# Reviewing a nanobody against an Escherichia tail fiber assembly protein

The starting design is a 117-residue nanobody (VHH) directed at a tail fiber assembly protein from Escherichia. All structures and outcomes here are computed predictions, untested by experiment.

Target sequence: MMKYLYVNNLAYPYELQSLYVEKGEWPEEKGVDIDEVIFREYFYDTPPEGKYRCVGEDGLPAWADIPPPTREEQIASAETKKQQLINQANEYINSKQWPGKAAIGRL

Starting binder: DVQLVESGGGVVQPGGSLRLSCVASGYTSSIYAMGWYRQAPGKEREKVAHIFLRFLTLYADSAKGRFTISRDESKNTVYLQMNSLRPEDTAAYYCRATTTLRGLSYWGQGTLVTVSS

Here is the predicted structure of the unmutated complex.
């Protein structure tokens, strides 16, 4: 039994179709139906290393290679990580100085 | 890029409850799914709960009946309500988001949950 409509690289569950239609969020485009096995592989399970989901030539989900990041993307990512590390350091300092604060996770 | 920040971890006794939060920022209009994973020391990272779009939820067997994932309707925040906690739930809990166009994954830094008597 096909449980999902696959269109525009996304999967929409038929079981919940009425909710999506009510909210105006069910896709109007034609797509292909996929079963639970395909949905779990491409949407729920961890993608294969170095891969991302794309629309295959048959209209079904497929895996494609992730290209290396551009220099601009590398710079933007480094600035984001720098700010996150600053924020984590501040939270750690505050937790050591303020009893009862929860521990934060590590990267 | 999408950035994810988890919070709400802590130390709790068996049978207790915790509510984890994960706030997404950056290019959040691209998010298709959000979910929770966990990793105990010396173990592989495992799925806990996921929410796709707005309404579709999936749970690992270990979480069914005890954990509930939900999402703020107008915000890119996902919650994990953990009830009836057990020592084997002790782990670092990580938020993950996947994007609409390519299904790329983004991960948070984690929040520690310790369940001990």
């Amino acid at each position: 039994m096909m449980k999902y409509l696959y269109v525009n690289n996304l999967a929409y569950p038929y079981e919940l179709q009425s909710l999506y239609v009510e909210k105006g969020e069910w896709p109007e485009e034609k797509g292909v139906d996929i079963d639970e096995v395909i949905f779990r592989e491409y949407f729920y399970d961890t993608p294969p290393e170095g891969k991302y989901r794309c629309v295959g030539e048959d209209g079904l989900p497929a895996w494609a290679d992730i290209p290396p990041p551009t220099r601009e993307e590398q710079i933007a990512s480094a600035e984001t990580k720098k700010q996150q590390l600053i924020n984590q350091a501040n939270e750690y300092i505050n937790s050591k100085q303020w009893p009862g604060k929860a521990a934060i996770g590590r990267l | 890029d999408v950035q994810l920040v988890e919070s709400g971890g802590g130390v709790v006794q068996p049978g207790g409850s915790l509510r984890l939060s994960c706030v997404a920022s950056g290019y959040t209009s691209s998010i298709y799914a959000m979910g929770w994973y966990r990793q105990a020391p010396g173990k592989e990272r495992e799925k806990v709960a996921h929410i796709f779009l707005r309404f579709l939820t999936l749970y690992a067997d270990s979480a069914k009946g005890r954990f509930t994932i939900s999402r703020d309707e107008s915000k890119n925040t996902v919650y994990l309500q953990m009830n009836s906690l057990r020592p084997e739930d002790t782990a670092a809990y990580y938020c993950r988001a996947t994007t609409t166009l390519r299904g790329l994954s983004y991960w948070g830094q984690g929040t520690l949950v310790t369940v001990s008597s």

Numbering is sequential along each chain, with no antibody scheme applied. The binder's CDR2 covers a largely hydrophobic surface: Phe52 meets target Phe39, Phe43 and Tyr44, while Leu53, Phe55 and Leu56 lie along the target's stretch from Tyr12 to Lys23. Binder Arg54 and framework Lys47 form salt bridges with target Glu25 and Asp45, respectively. From CDR1, Tyr32 reaches target Leu10, Ala11 and Phe43. In CDR3, Arg102 and Leu104 rest against target Tyr52.

Each mutant is made from and compared with the template, meaning the best design so far.

## L53F/L104I

Owing to L53F/L104I, the complex is predicted to weaken. In the template, binder Leu53 lies against target Tyr12 and Tyr20, and Leu104 against target Tyr52 and Ile66. Both replacements are hydrophobic, so shape may be the problem, but the mutant cannot be placed reliably enough to tell.

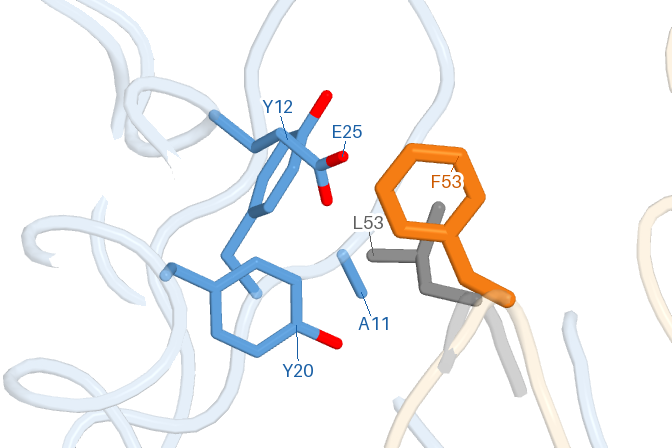
L53F near target Tyr12 and Tyr20, with the old side chain gray, the new one orange and target residues blue. In every panel, a dashed line is a polar contact in that particular model; a bond that most other predictions lack is treated as absent in the text.

## F52I/L58R/G103S

With F52I/L58R/G103S, the modelled complex seems much more loosely bound. Binder Phe52 gives up its ring beside target Phe39, Phe43 and Tyr44, and a charge replaces Leu58, which also covers Tyr44. Gly103 only grazes target Arg53. Poorer coverage of the aromatic patch is a plausible cause, though no dependable pose emerges.

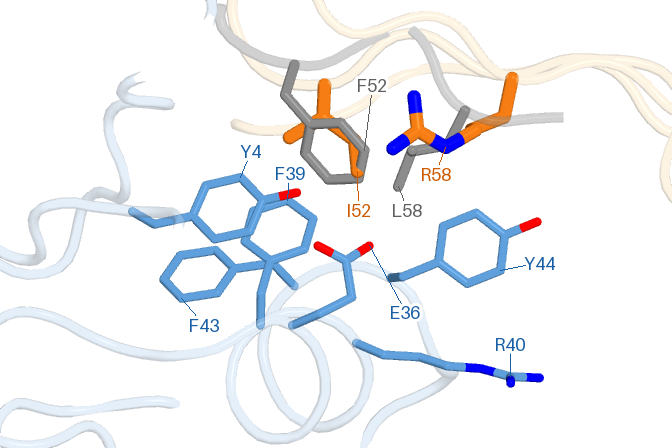
F52I and L58R beside target Phe39, Phe43 and Tyr44.

## Y32I/L104G

Bearing Y32I/L104G, the binder is predicted to bind the target far less strongly. Isoleucine lacks the hydroxyl and reach of binder Tyr32, which touches target Leu10 and Phe43 and hydrogen bonds to the Ala11 backbone. Glycine removes the side chain resting on target Tyr52 and Ile66. Either loss could matter, and the mutant's placement is uncertain.

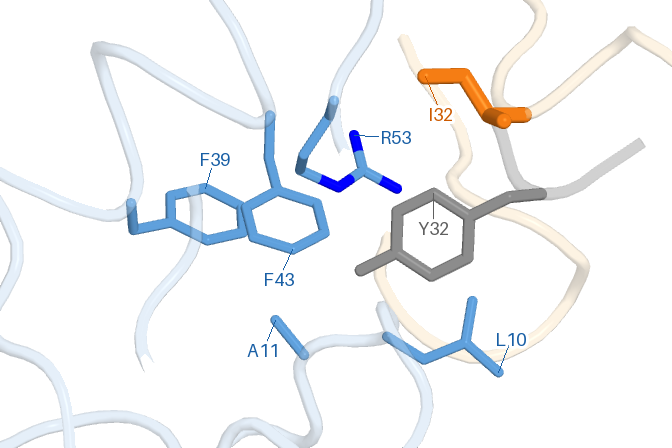
Y32I near target Leu10, Ala11 and Phe43.

## F52L/F55L

For this binder, F52L/F55L is expected to hinder binding. Two rings go at once: one from the target's aromatic patch, the other from target Leu19, Tyr20 and Lys23. Leucine keeps the hydrophobic character with less flat surface, which may explain the decline, although there is no trustworthy pose to inspect.

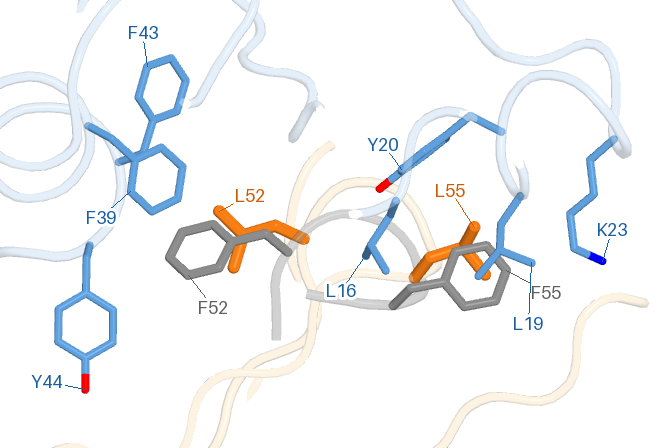
F52L and F55L with target Leu19, Tyr20, Phe39 and Phe43.

## R54H/L56I

With R54H/L56I in place, predicted binding falls sharply. Histidine is shorter than binder Arg54 and mostly neutral, a poor substitute in the salt bridge to target Glu25. Isoleucine moves the branch point of Leu56, which fits among target Pro13, Leu16 and Phe39. The pose is unresolved, so neither explanation is confirmed.

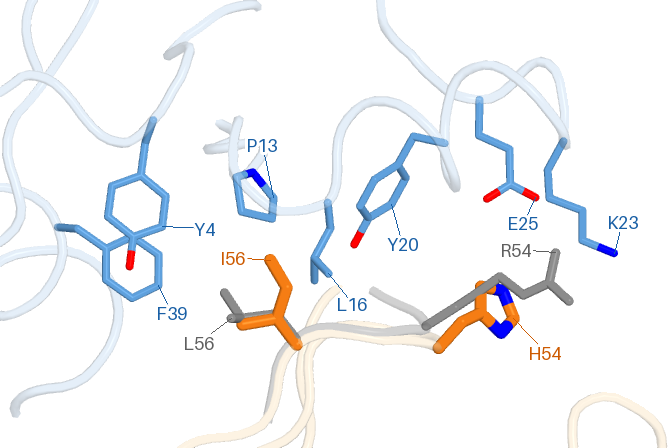
R54H and L56I laid onto the template's pose, near target Pro13, Leu16, Glu25 and Phe39.

## Y32F/R54W

Y32F/R54W weakens predicted affinity for the target. Phenylalanine keeps the ring of binder Tyr32 but cannot hydrogen bond to target Ala11, and tryptophan cannot form the salt bridge with target Glu25. Losing these polar links may be costly, though the mutant settles into no clear position.

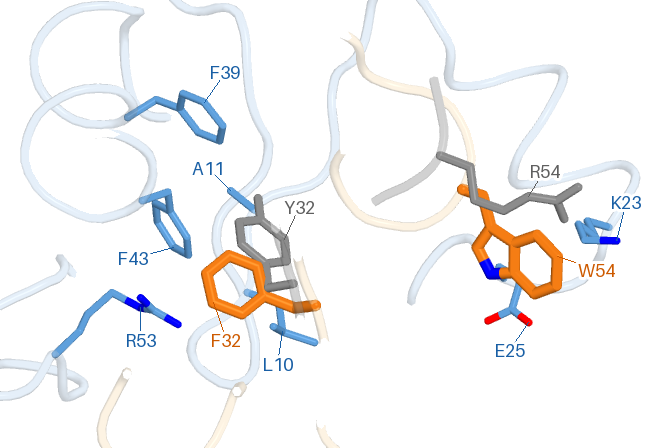
Y32F and R54W with target Leu10, Ala11, Lys23 and Glu25.

## F55Y/R102Y

Owing to F55Y/R102Y, the complex is predicted to strengthen, and this mutant becomes the template. Binder Tyr55 keeps its contacts with target Leu19, Tyr20 and Lys23. Tyr102, like the arginine, lies against target Tyr52 and pairs its backbone with that of target Arg53.

The pose shifts, giving binder Thr100 a backbone hydrogen bond to target Arg53 and separating binder Arg54 from the like charge of target Lys23. Since the substituted residues keep their partners, the gain may come from this reseating.

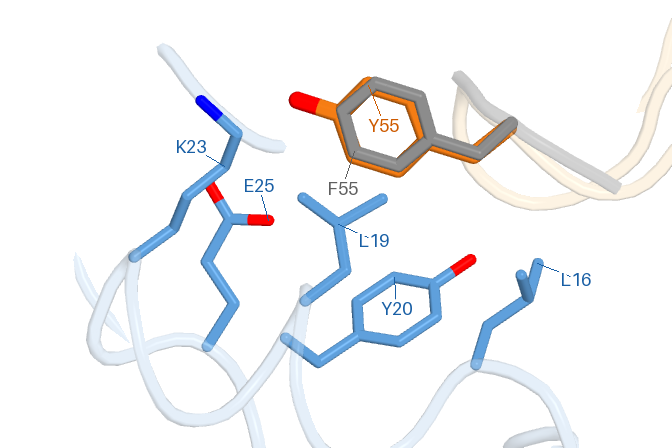
F55Y near target Leu19, Tyr20, Lys23 and Glu25, with the old binder laid onto the new pose.

## I31Q/R96Y/T100F

With I31Q/R96Y/T100F, the modelled complex seems more loosely bound. Binder Ile31 only brushes target Trp98, and glutamine finds no lasting partner. Tyr96 loses the arginine's hydrogen bond to the target Tyr44 backbone. Phe100 reaches target Leu10 but gives up the threonine's links to target Arg53 and Trp98. As the pose shifts, binder Tyr102 also loses its backbone pairing, and the new hydrophobic contact apparently does not compensate.

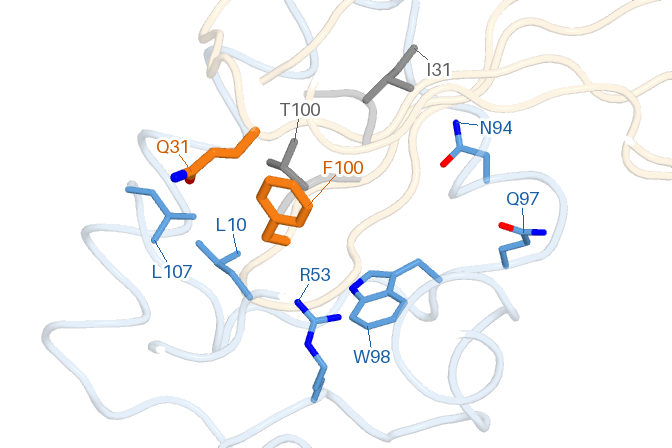
I31Q and T100F with target Leu10, Arg53 and Trp98.

## L53G/R54L/Y102R

Bearing L53G/R54L/Y102R, the binder is expected to bind much less strongly. Glycine abandons binder Leu53's contacts with target Tyr12 and Tyr20, including a backbone hydrogen bond. Leu54 makes no sustained contact, though Arg54 is itself marginal in this template. Arg102 keeps the tyrosine's partners, but binder Arg96 and Thr100 lose their hydrogen bonds as the pose moves. Emptying position 53 is the clearest local loss, without being isolated as the cause.

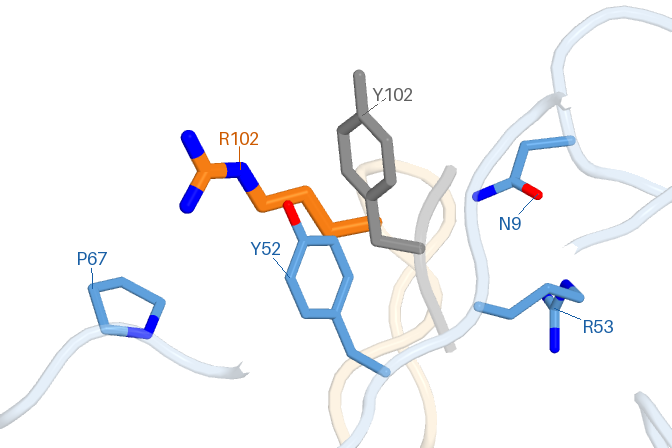
Y102R beside target Tyr52, Arg53 and Pro67, with the old binder laid onto the new pose.

## F52S/Y106F

For this binder, F52S/Y106F is predicted to hinder binding severely, leaving no credible pose. Binder Tyr106 has no regular contact with the target, whereas Phe52 sits against target Phe39 and Tyr44. Suspicion therefore falls on the small, polar serine, although an indirect effect of Y106F remains possible.

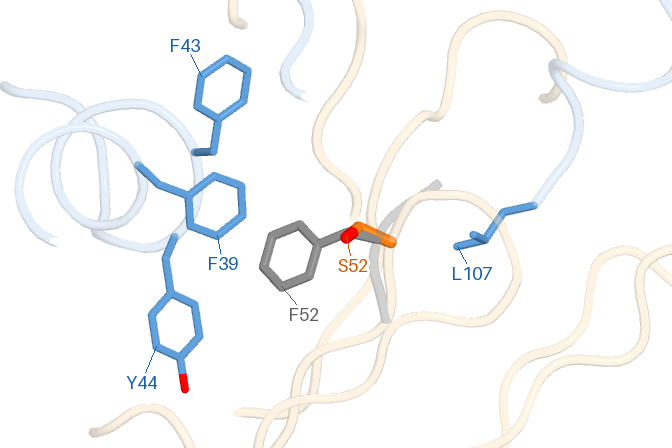
F52S laid onto the template's pose, near target Phe39, Phe43 and Tyr44.

## I31E/R54F/L101H

With I31E/R54F/L101H in place, computed binding falls steeply, and the binder's position becomes uncertain. In the template, binder Ile31 and Arg54 touch the target only lightly, and Leu101 bonds to target Asn9 through its backbone. These modest contacts do not explain so large a drop.

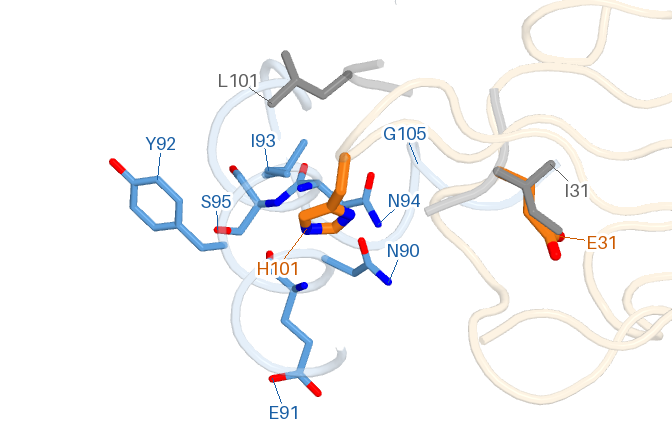
I31E and L101H laid onto the template's pose, with target Asn90 through Ser95.

## H50Q/F52L/G103D

H50Q/F52L/G103D leaves predicted affinity about as it is, and the template is retained. The binder adopts a different pose. Gln50 has less contact with target Tyr44 than histidine does, and Leu52 trades target Phe39 and Tyr44 for Phe43. Where glycine merely skims the surface, Asp103 meets target Tyr52 and forms a salt bridge and a hydrogen bond with target Arg53. Gains in CDR3 may offset losses in CDR2.

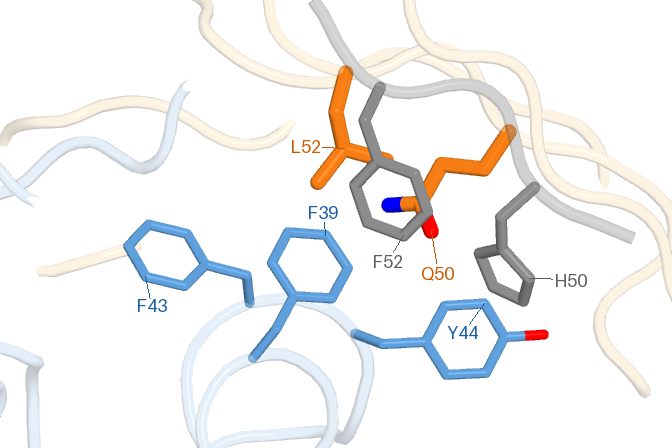
H50Q and F52L beside target Phe39, Phe43 and Tyr44.

## Y32E/L56D

Owing to Y32E/L56D, the complex is predicted to weaken greatly. Carboxylates replace binder Tyr32, next to target Leu10 and Phe43, and Leu56, next to target Pro13 and Leu16. Burying charge against nonpolar side chains is generally costly and is a likely explanation, though no reliable pose is available.

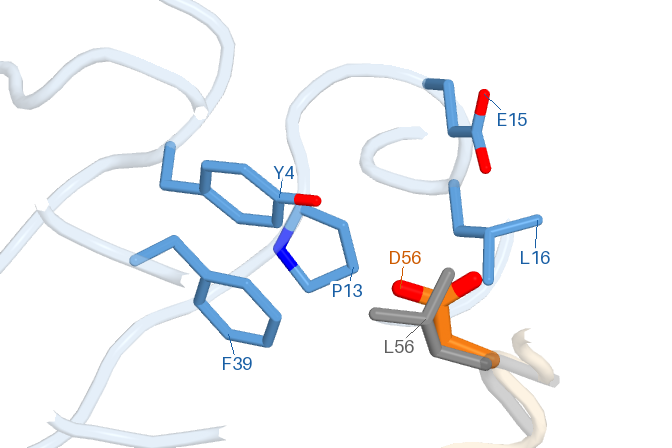
L56D laid onto the template's pose, near target Pro13, Glu15, Leu16 and Phe39.

## R54K/G103M

With R54K/G103M, the modelled complex seems more tightly bound, and both substitutions are carried forward. Binder Lys54 restores the salt bridge with target Glu25. Met103 extends among target Pro47, Tyr52, Arg53 and Trp63, where a flexible, nonpolar chain plausibly fills space that glycine leaves empty.

In the shifted pose, binder Tyr55 hydrogen bonds to target Glu25, Phe52 regains target Phe43, and Leu56 regains target Phe39. These gains appear to outweigh the lost links from binder Tyr32, Lys47 and His50 to target Ala11, Asp45 and Tyr44, respectively.

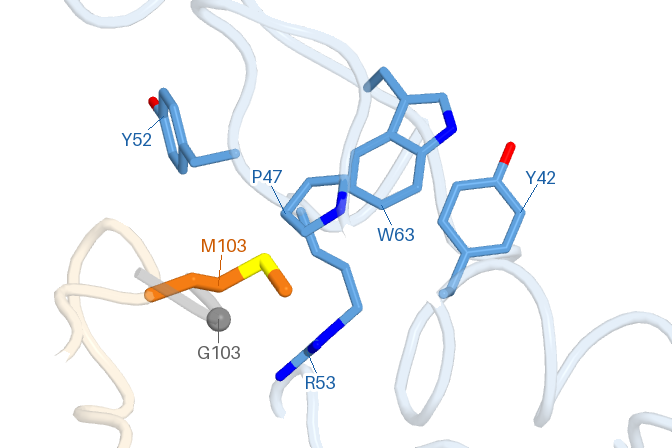
G103M among target Tyr42, Pro47, Tyr52, Arg53 and Trp63.

## Y55F/Y102R

Bearing Y55F/Y102R, the binder is predicted to bind far less strongly. Phe55 still meets target Leu19 and Tyr20 and adds Lys23, but has no hydroxyl for Glu25. Arg102 retains the contacts with target Tyr52 and Pro67. The pose shifts, and binder Phe52 leaves target Phe43, while binder Glu73 gains a salt bridge to Lys23. This reversal supports the value of the tyrosine pair without separating its members.

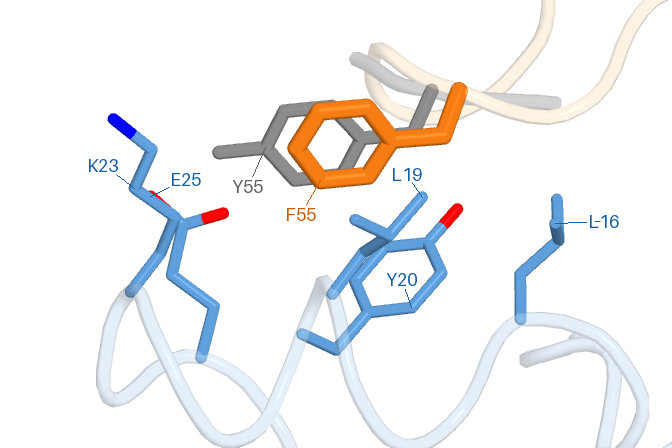
Y55F beside target Leu19, Tyr20, Lys23 and Glu25.

## Y55M/Y102L

For this binder, Y55M/Y102L is expected to hinder binding greatly. Met55 covers target Leu19, Tyr20 and Lys23 but loses the hydrogen bond to Glu25. Leu102 keeps target Tyr52 and loses Pro67, and the shift pulls binder Phe52 off target Phe39 and Phe43. Hydrophobicity alone seems insufficient at this pair of positions.

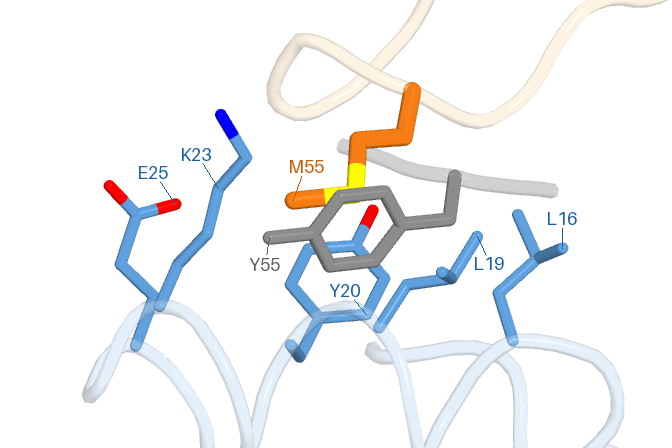
Y55M beside target Leu19, Tyr20, Lys23 and Glu25.

## A33L/F52Y/T100A

With A33L/F52Y/T100A in place, predicted binding rises, and the mutant becomes the template. Binder Leu33 reaches target Tyr44, which alanine does not. Tyr52 keeps a ring against target Phe39 and Phe43 and, while leaving Tyr44, adds a hydrogen bond to the Ala11 backbone. Ala100 gives up only a faint contact with target Leu10.

Binder Tyr32 leaves target Phe43 and hydrogen bonds to target Arg53, while binder Lys47 and His50 recover target Asp45 and Tyr44. Fuller coverage and added polar links probably account for the gain together.

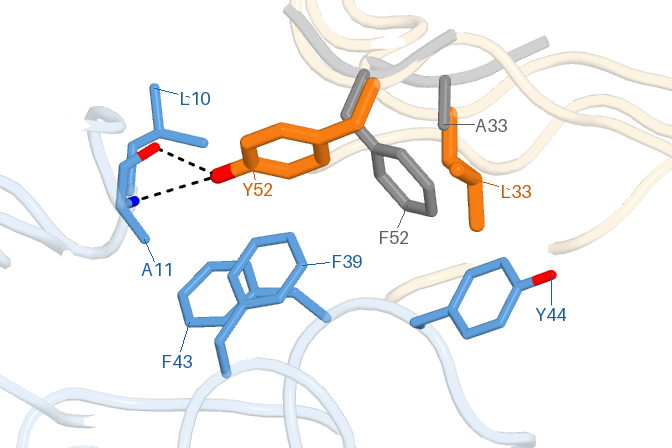
A33L and F52Y with target Ala11, Phe39, Phe43 and Tyr44.

## The resulting design

The best design overall carries A33L/F52Y/R54K/F55Y/T100A/R102Y/G103M. It is predicted to bind far better than the start, with a confidently modelled interface.

Final binder: DVQLVESGGGVVQPGGSLRLSCVASGYTSSIYLMGWYRQAPGKEREKVAHIYLKYLTLYADSAKGRFTISRDESKNTVYLQMNSLRPEDTAAYYCRATTALYMLSYWGQGTLVTVSS

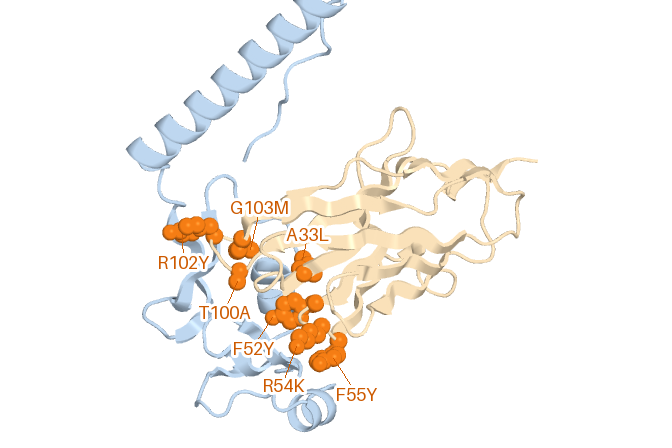
The whole final complex, with the target pale blue, the binder pale orange and side chains that differ from the start as orange spheres.

## What this target wants

The predictions favor broad hydrophobic coverage edged with polar bonds, although every substitution is tested in combination and individual roles remain inferences.

At the target's Phe39, Phe43 and Tyr44 patch, they favor an aromatic residue at binder position 52, with tyrosine also reaching the Ala11 backbone. Leucine there breaks even only alongside other changes, in a different pose. Binder Leu33, His50 and Leu58 cover target Tyr44, and Lys47 pairs with target Asp45.

Along the target's stretch from Tyr12 to Glu25, the favored binder residues are leucines at 53 and 56, with Lys54 and Tyr55 both engaging Glu25. Around target Tyr52 and Arg53, they are Tyr102 and the space-filling Met103, supported by Tyr32.

The predictions argue against charge at binder positions 32 and 56, very small residues at 52, 53 and 104, uncharged replacements at 54, and exchanging the tyrosine pair at 55 and 102, even for residues that keep most of the same neighbors.